Student: The target is the GspE N-terminal domain-containing type II secretion protein from Marispirochaeta: MKKKRVPIGKFLVARGLLSVEEERAVAEEQKNLDEDDYEAFGRIAVRKGFITAEAVKEAMKERSRLEKNA

The starting design is an 82-residue minibinder: MSKLLLKKLSKKQKKIIKSIKKNIRKFFKKNPEIAKELIKKLDEEVEEKFEGMSEEEFYEWLNDLDFKIDVSIDKAKKLLKQ

A model of the two together, with the target as the first chain:
């Protein structure tokens, strides 16, 4: 099965918008959230002050464009 | 949302969908009929996307949607406070 979509956290690191350490911290926090407290990766990253909501939004658009052109 | 679809969804996928619905219900707490209508539309779109996407695409679509809804609600809250 061909992999079609890069997870947003990995994409942000690849684009230099998030450090590897920041991605790890956000992913670990998301992993430990209860069902009732779930937050999207980008939301946690913004809340922790690592990236802006606008930067995540633009990265999501760029990722989608690259997927369509692949 | 069909009972068959609920059986096919993974735990992670269900968690994201639950988060989206919780945020909609919380924001429209005083307008439950609006929340009900939006959740109905969400269920329809979730079923359509599940049928039309690979598992990986669908998971990331759900994550993207959850993020977008959270941001939209936060923006609306700021406008209403002004």
């Amino acid at each position: 099965m061909k992999k079609k979509r890069v997870p947003i956290g990995k994409f942000l690191v690849a684009r230099g918008l998030l450090s590897v350490e920041e991605e790890r911290a956000v992913a670990e926090e998301q992993k430990n959230l209860d069902e009732d407290d779930y937050e999207a990766f980008g939301r946690i990253a913004v809340r922790k002050g690592f990236i802006t909501a606008e930067a995540v939004k633009e990265a999501m658009k760029e990722r989608s464009r690259l997927e369509k052109n692949a | 949302m069909s009972k068959l679809l609920l059986k096919k969804l993974s735990k992670k996928q269900k968690k994201i969908i639950k988060s989206i619905k919780k945020n909609i219900r919380k924001f429209f707490k005083k307008n439950p009929e609006i929340a009900k209508e939006l959740i109905k539309k969400l269920d329809e779109e979730v079923e359509e996307k599940f049928e039309g996407m690979s598992e990986e695409e669908f998971y990331e679509w759900l994550n993207d949607l959850d993020f977008k809804i959270d941001v939209s609600i936060d923006k609306a809250k700021k406008l209403l406070k002004q």

How does it sit?

Tutor: Every structure and binding outcome here is computed, not measured. On binder helix 4, F67 lies against target G42, R43, A53, V56 and M60, while the binder's E60, D64 and D74 pair with target arginines. Binder helix 2 runs along the target loop carrying E35, D36 and Y38.

Student: What do E56P, D64E and F67M do together?

Tutor: Predicted affinity falls, and no reliable pose remains. In the template, our best design so far, E56 touches target R5 and D64 bridges target R5 and R63. Proline may disturb the helix, glutamate may overreach, or methionine may replace the ring poorly.

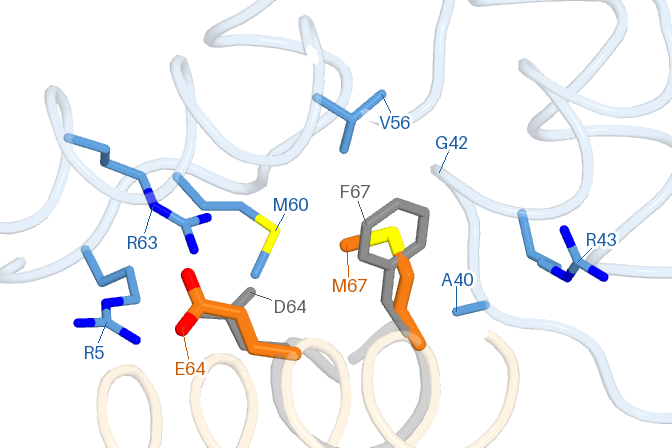
F67M and D64E laid onto the template's pose, with old side chains gray, new ones orange, and target residues, including R5, M60 and R63, blue. These views use one predicted model apiece and draw its polar contacts as dashes; only those that persist from model to model count as bonds in the text.

Student: How about F28K, E60D and L65Q?

Tutor: The modelled interaction gets weaker, with placement uncertain. Aspartate may be too short for E60's salt bridge to target R63. Binder F28 and L65 have no steady target contact, but making them polar could loosen the fold.

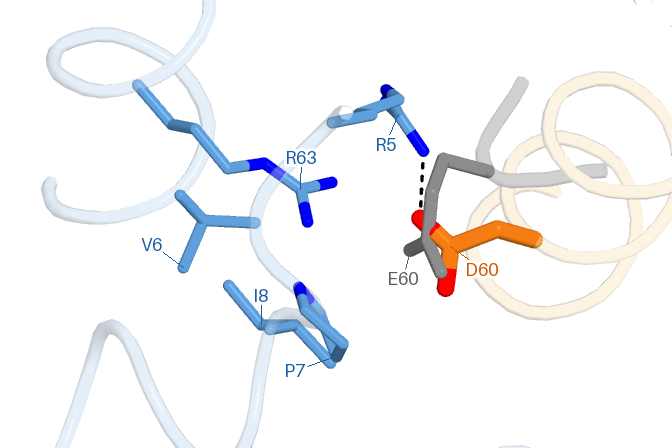
E60D beside target R5, P7 and R63.

Student: And E57K alone?

Tutor: It is expected to reduce affinity. Binder E57 only grazes target R5, yet the pose becomes unreliable. Lysine may be repelled by target K4 and R5.

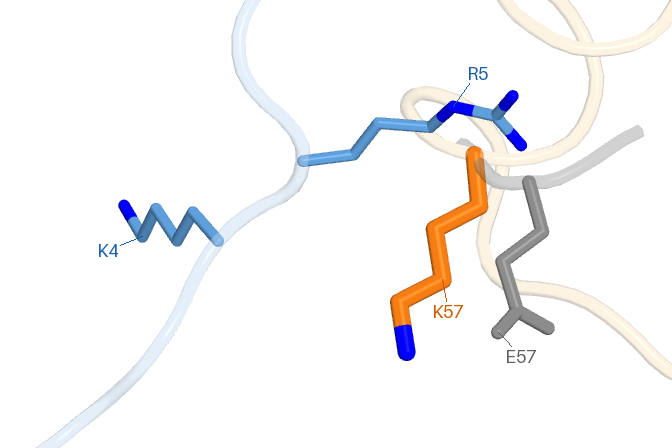
E57K near target K4 and R5.

Student: What about D64S with F67I?

Tutor: Predicted affinity falls, leaving no clear pose. Serine lacks the charge behind D64's salt bridges, and isoleucine lacks F67's broad, flat face. Either could be responsible.

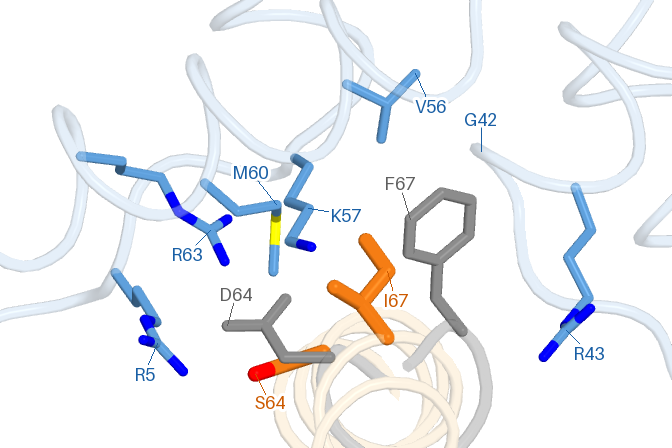
F67I and D64S with target R5, V56, M60 and R63.

Student: What does E60K do?

Tutor: It weakens the modelled interaction, and the docking becomes uncertain. A positive charge replaces the acid beside target R5 and R63, probably turning attraction into repulsion.

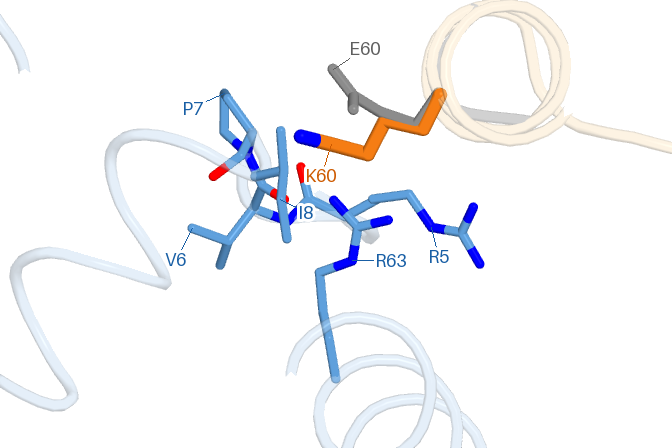
E60K laid onto the template's pose near target R5 and R63.

Student: And N63D?

Tutor: Predicted affinity rises sharply, and this becomes the template. Binder N63, on helix 4, hydrogen-bonds to target Y38. Aspartate keeps that bond, adds others to target Q30 and the F41 backbone, and rests against target A40. Similar in size to asparagine, it accepts hydrogen bonds through both oxygens, which likely suits the donors here. Binder D66 also gains contact with target Y38 and the A40 backbone, though binder K22 loses its bond to the target's D36 backbone.

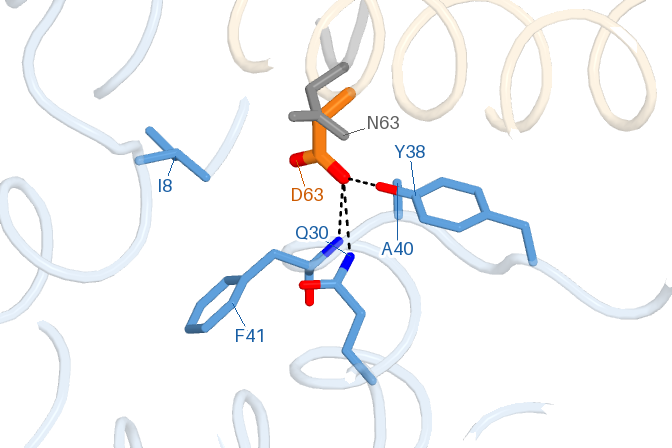
N63D among target Q30, Y38, A40 and F41.

Student: What happens with D64Y?

Tutor: The modelled interaction gets much weaker, with no dependable pose. Tyrosine cannot replace the salt bridges to target R5 and R63, and may crowd target M60.

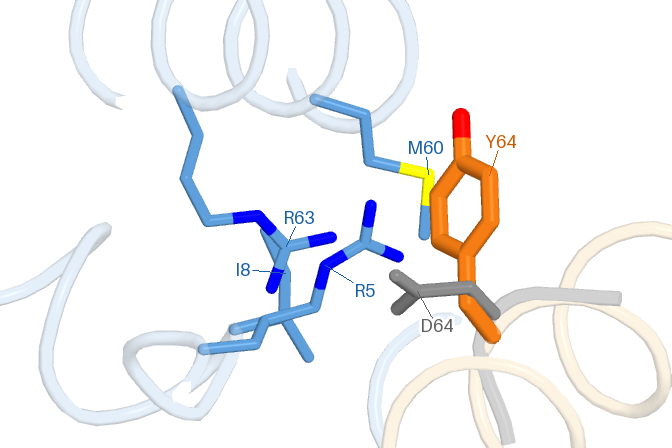
D64Y laid onto the template's pose by target R5, M60 and R63.

Student: How do I16V and D70A fare?

Tutor: They are expected to enhance affinity, and both enter the template. Binder V16 still touches target Y38, while A70 stays against target R43 without aspartate's salt bridge. Binder K22 regains the target's D36 backbone and pairs with D37, and binder Y59 hydrogen-bonds to target Y38. Smaller side chains may let the helices settle better, though neither mutation can be credited alone.

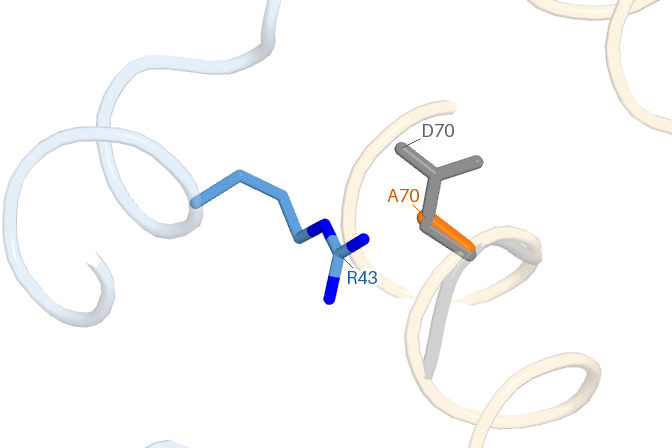
D70A beside target R43.

Student: What about A70Y?

Tutor: Predicted affinity falls. Tyrosine still touches target R43, but the salt bridges from binder D74 to target R43 and binder K22 to target D37 disappear. Its bulk may displace the arginine.

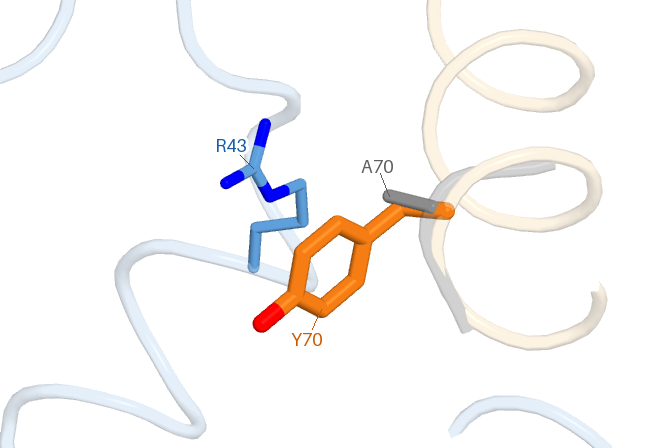
A70Y beside target R43.

Student: And Y59H with D63S?

Tutor: The modelled interaction weakens greatly, and the pose is unresolved. Both template residues hydrogen-bond to target Y38. The shorter replacements may not reach it, and serine probably cannot sustain D63's wider network.

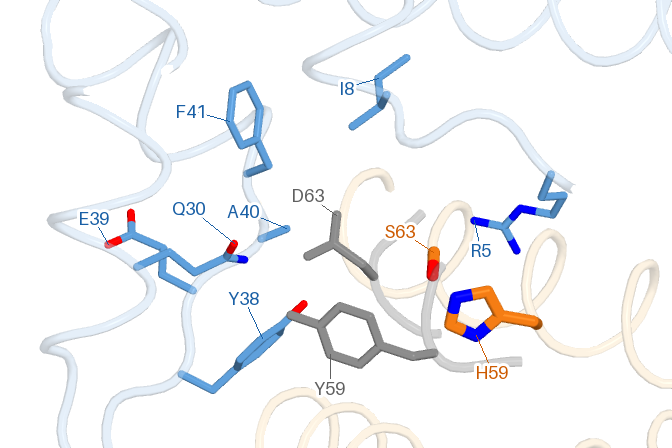
D63S and Y59H with target Q30, Y38 and F41.

Student: What of D63N, D64L and F67E?

Tutor: Predicted affinity falls steeply, without a trustworthy pose. This design undoes N63D, removes D64's salt bridges and puts a charge where F67 meets a largely nonpolar patch. All three may contribute.

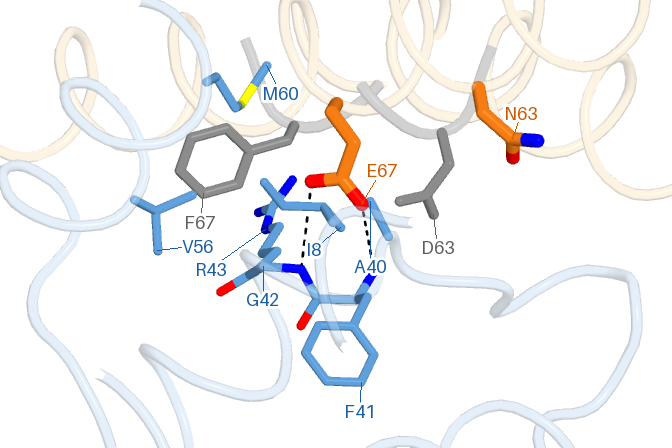
F67E and D63N with target F41, V56 and M60.

Student: How does A70V do?

Tutor: It is expected to reduce affinity greatly. Valine touches target R43 just as alanine does, so the contacts don't explain it. Its branching near the backbone may suit the helix poorly.

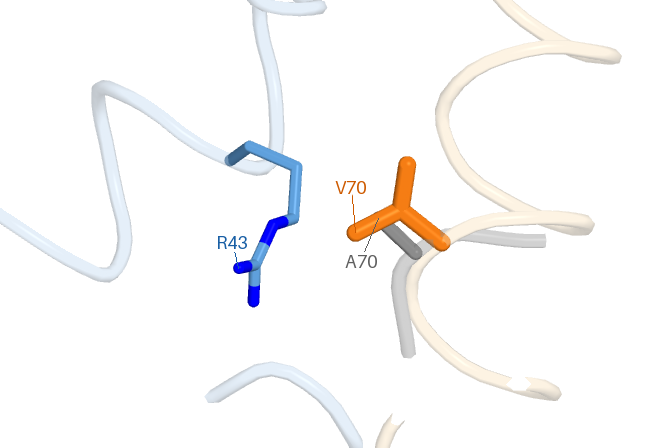
A70V beside target R43.

Student: And D63W with F67V?

Tutor: The modelled interaction gets far weaker, and the binder has no settled position. Tryptophan is probably too large for D63's polar site, while valine would cover less of the target than F67.

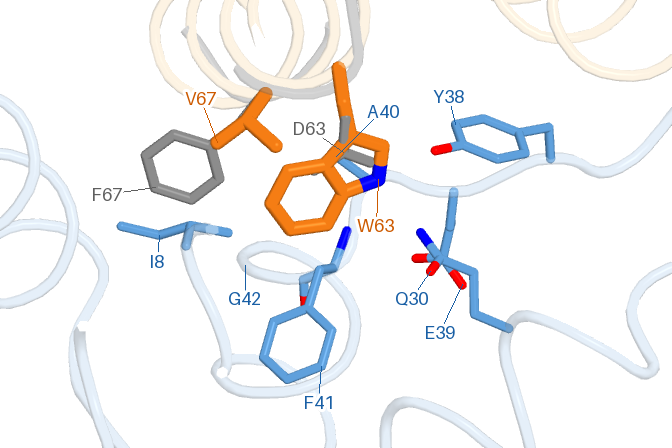
D63W and F67V laid onto the template's pose near target Q30, Y38 and G42.

Student: What about D63F with D66N?

Tutor: Predicted affinity drops sharply, leaving the pose in doubt. Phenylalanine's ring cannot make D63's hydrogen bonds, and asparagine may alter binder D66's hold on the target's A40 backbone.

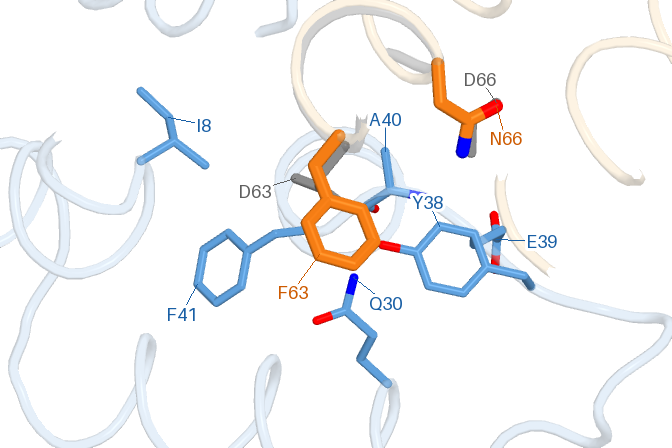
D63F and D66N laid onto the template's pose near target Y38, A40 and F41.

Student: What does A70E do?

Tutor: It lowers predicted affinity, although glutamate keeps the contact with target R43 and adds a salt bridge. Ordering a flexible, charged side chain and stripping its water may cost more than the pairing returns.

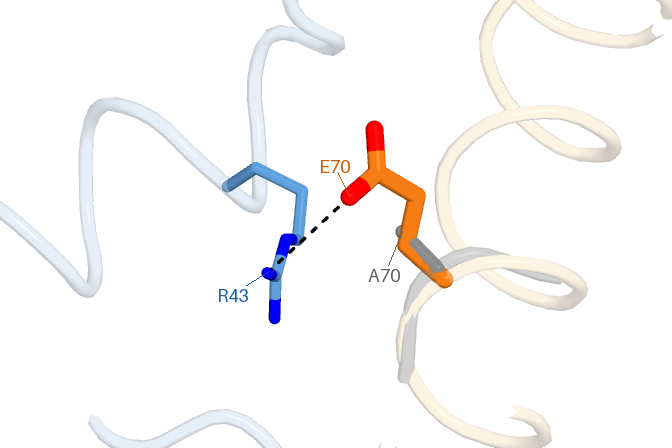
A70E beside target R43.

Student: And D63V, D64Y and D66Y?

Tutor: They are expected to reduce affinity substantially, and no convincing pose emerges. The aspartates that bond to the target's loop and arginines are replaced together. D64Y alone is already damaging in an earlier template, so the others' share is unclear.

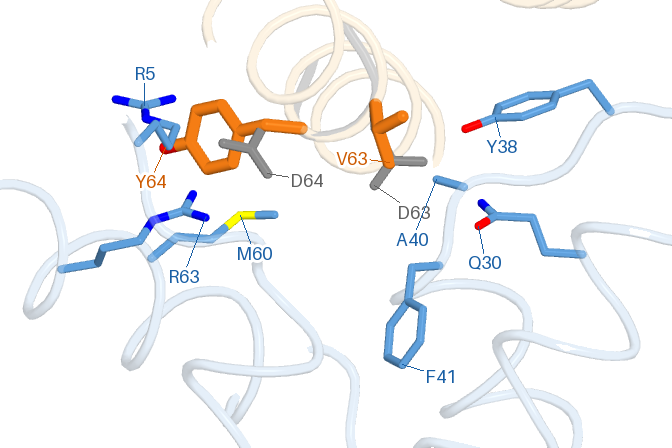
D63V and D64Y laid onto the template's pose near target R5, Q30, Y38 and R63.

Student: How about A70V with D74S?

Tutor: The modelled interaction gets much weaker. Binder V70 still meets target R43, but S74 loses the salt bridge to it, and binder D66 leaves target Y38. Since A70V alone causes a large fall, D74's importance remains open.

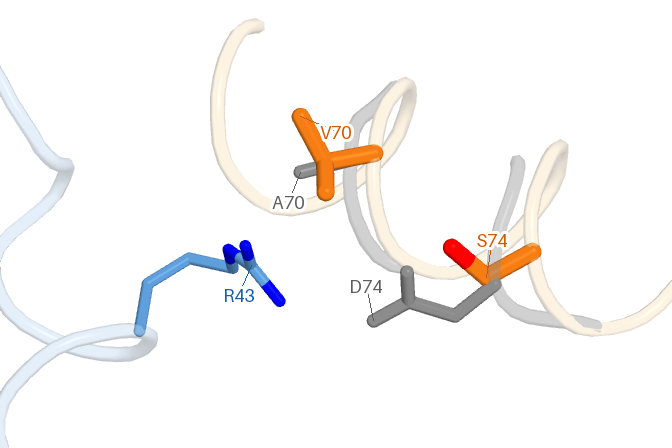
A70V and D74S beside target R43.

Student: What do L4E, K15I and K22R do?

Tutor: Predicted affinity rises, and all three are kept. Binder I15 lies against target E35 and Y38 as lysine does, perhaps offering the ring a better nonpolar surface. Binder R22 keeps the backbone bond to target D36 and leans on that residue, but loses the bridge to target D37. Binder K11 now pairs with target E35, binder D66 loses touch with target Y38, and position 4, on helix 1, still makes no steady contact. No single mutation can claim the gain.

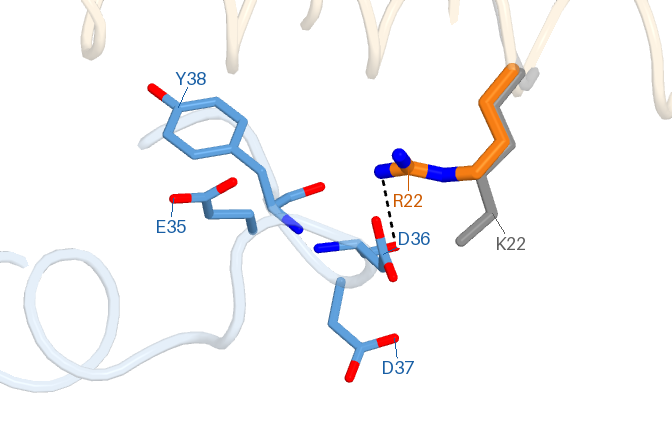
K22R beside target E35, D36, D37 and Y38.

Student: Which design is best overall?

Tutor: The one carrying L4E, K15I, I16V, K22R, N63D and D70A, with a confidently modelled interface and predicted affinity far above the start: MSKELLKKLSKKQKIVIKSIKRNIRKFFKKNPEIAKELIKKLDEEVEEKFEGMSEEEFYEWLDDLDFKIAVSIDKAKKLLKQ

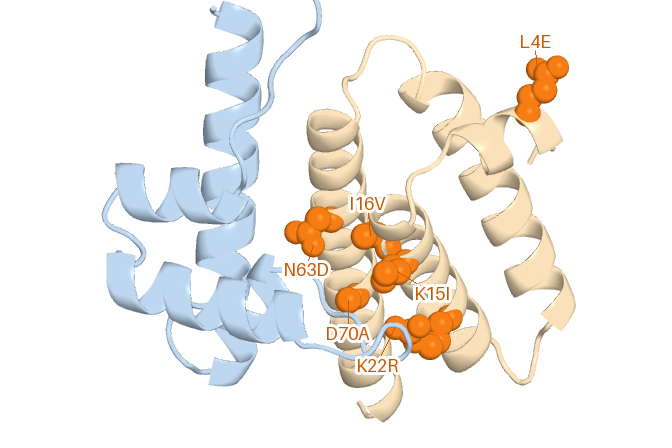
The final complex, with the target pale blue, the binder pale orange and side chains that differ from the start as orange spheres.

Student: So what does this target want from a binder?

Tutor: Most clearly, the predictions favor aspartate at binder position 63, bonding to target Q30, Y38 and the F41 backbone. They favor acids at binder 57, 60 and 64, facing the basic patch of target K4, R5 and R63, and a small alanine at binder 70.

Binder F67 over target A53, V56 and M60 also looks worth keeping, as do binder I15, V16, R22, Y59 and D66 around the target's Y38 loop, though that evidence comes from combined mutations. The predictions argue against lysine at binder 57 or 60, tyrosine at 64, giving up the aspartate at 63, and larger residues at 70, even one that adds a salt bridge.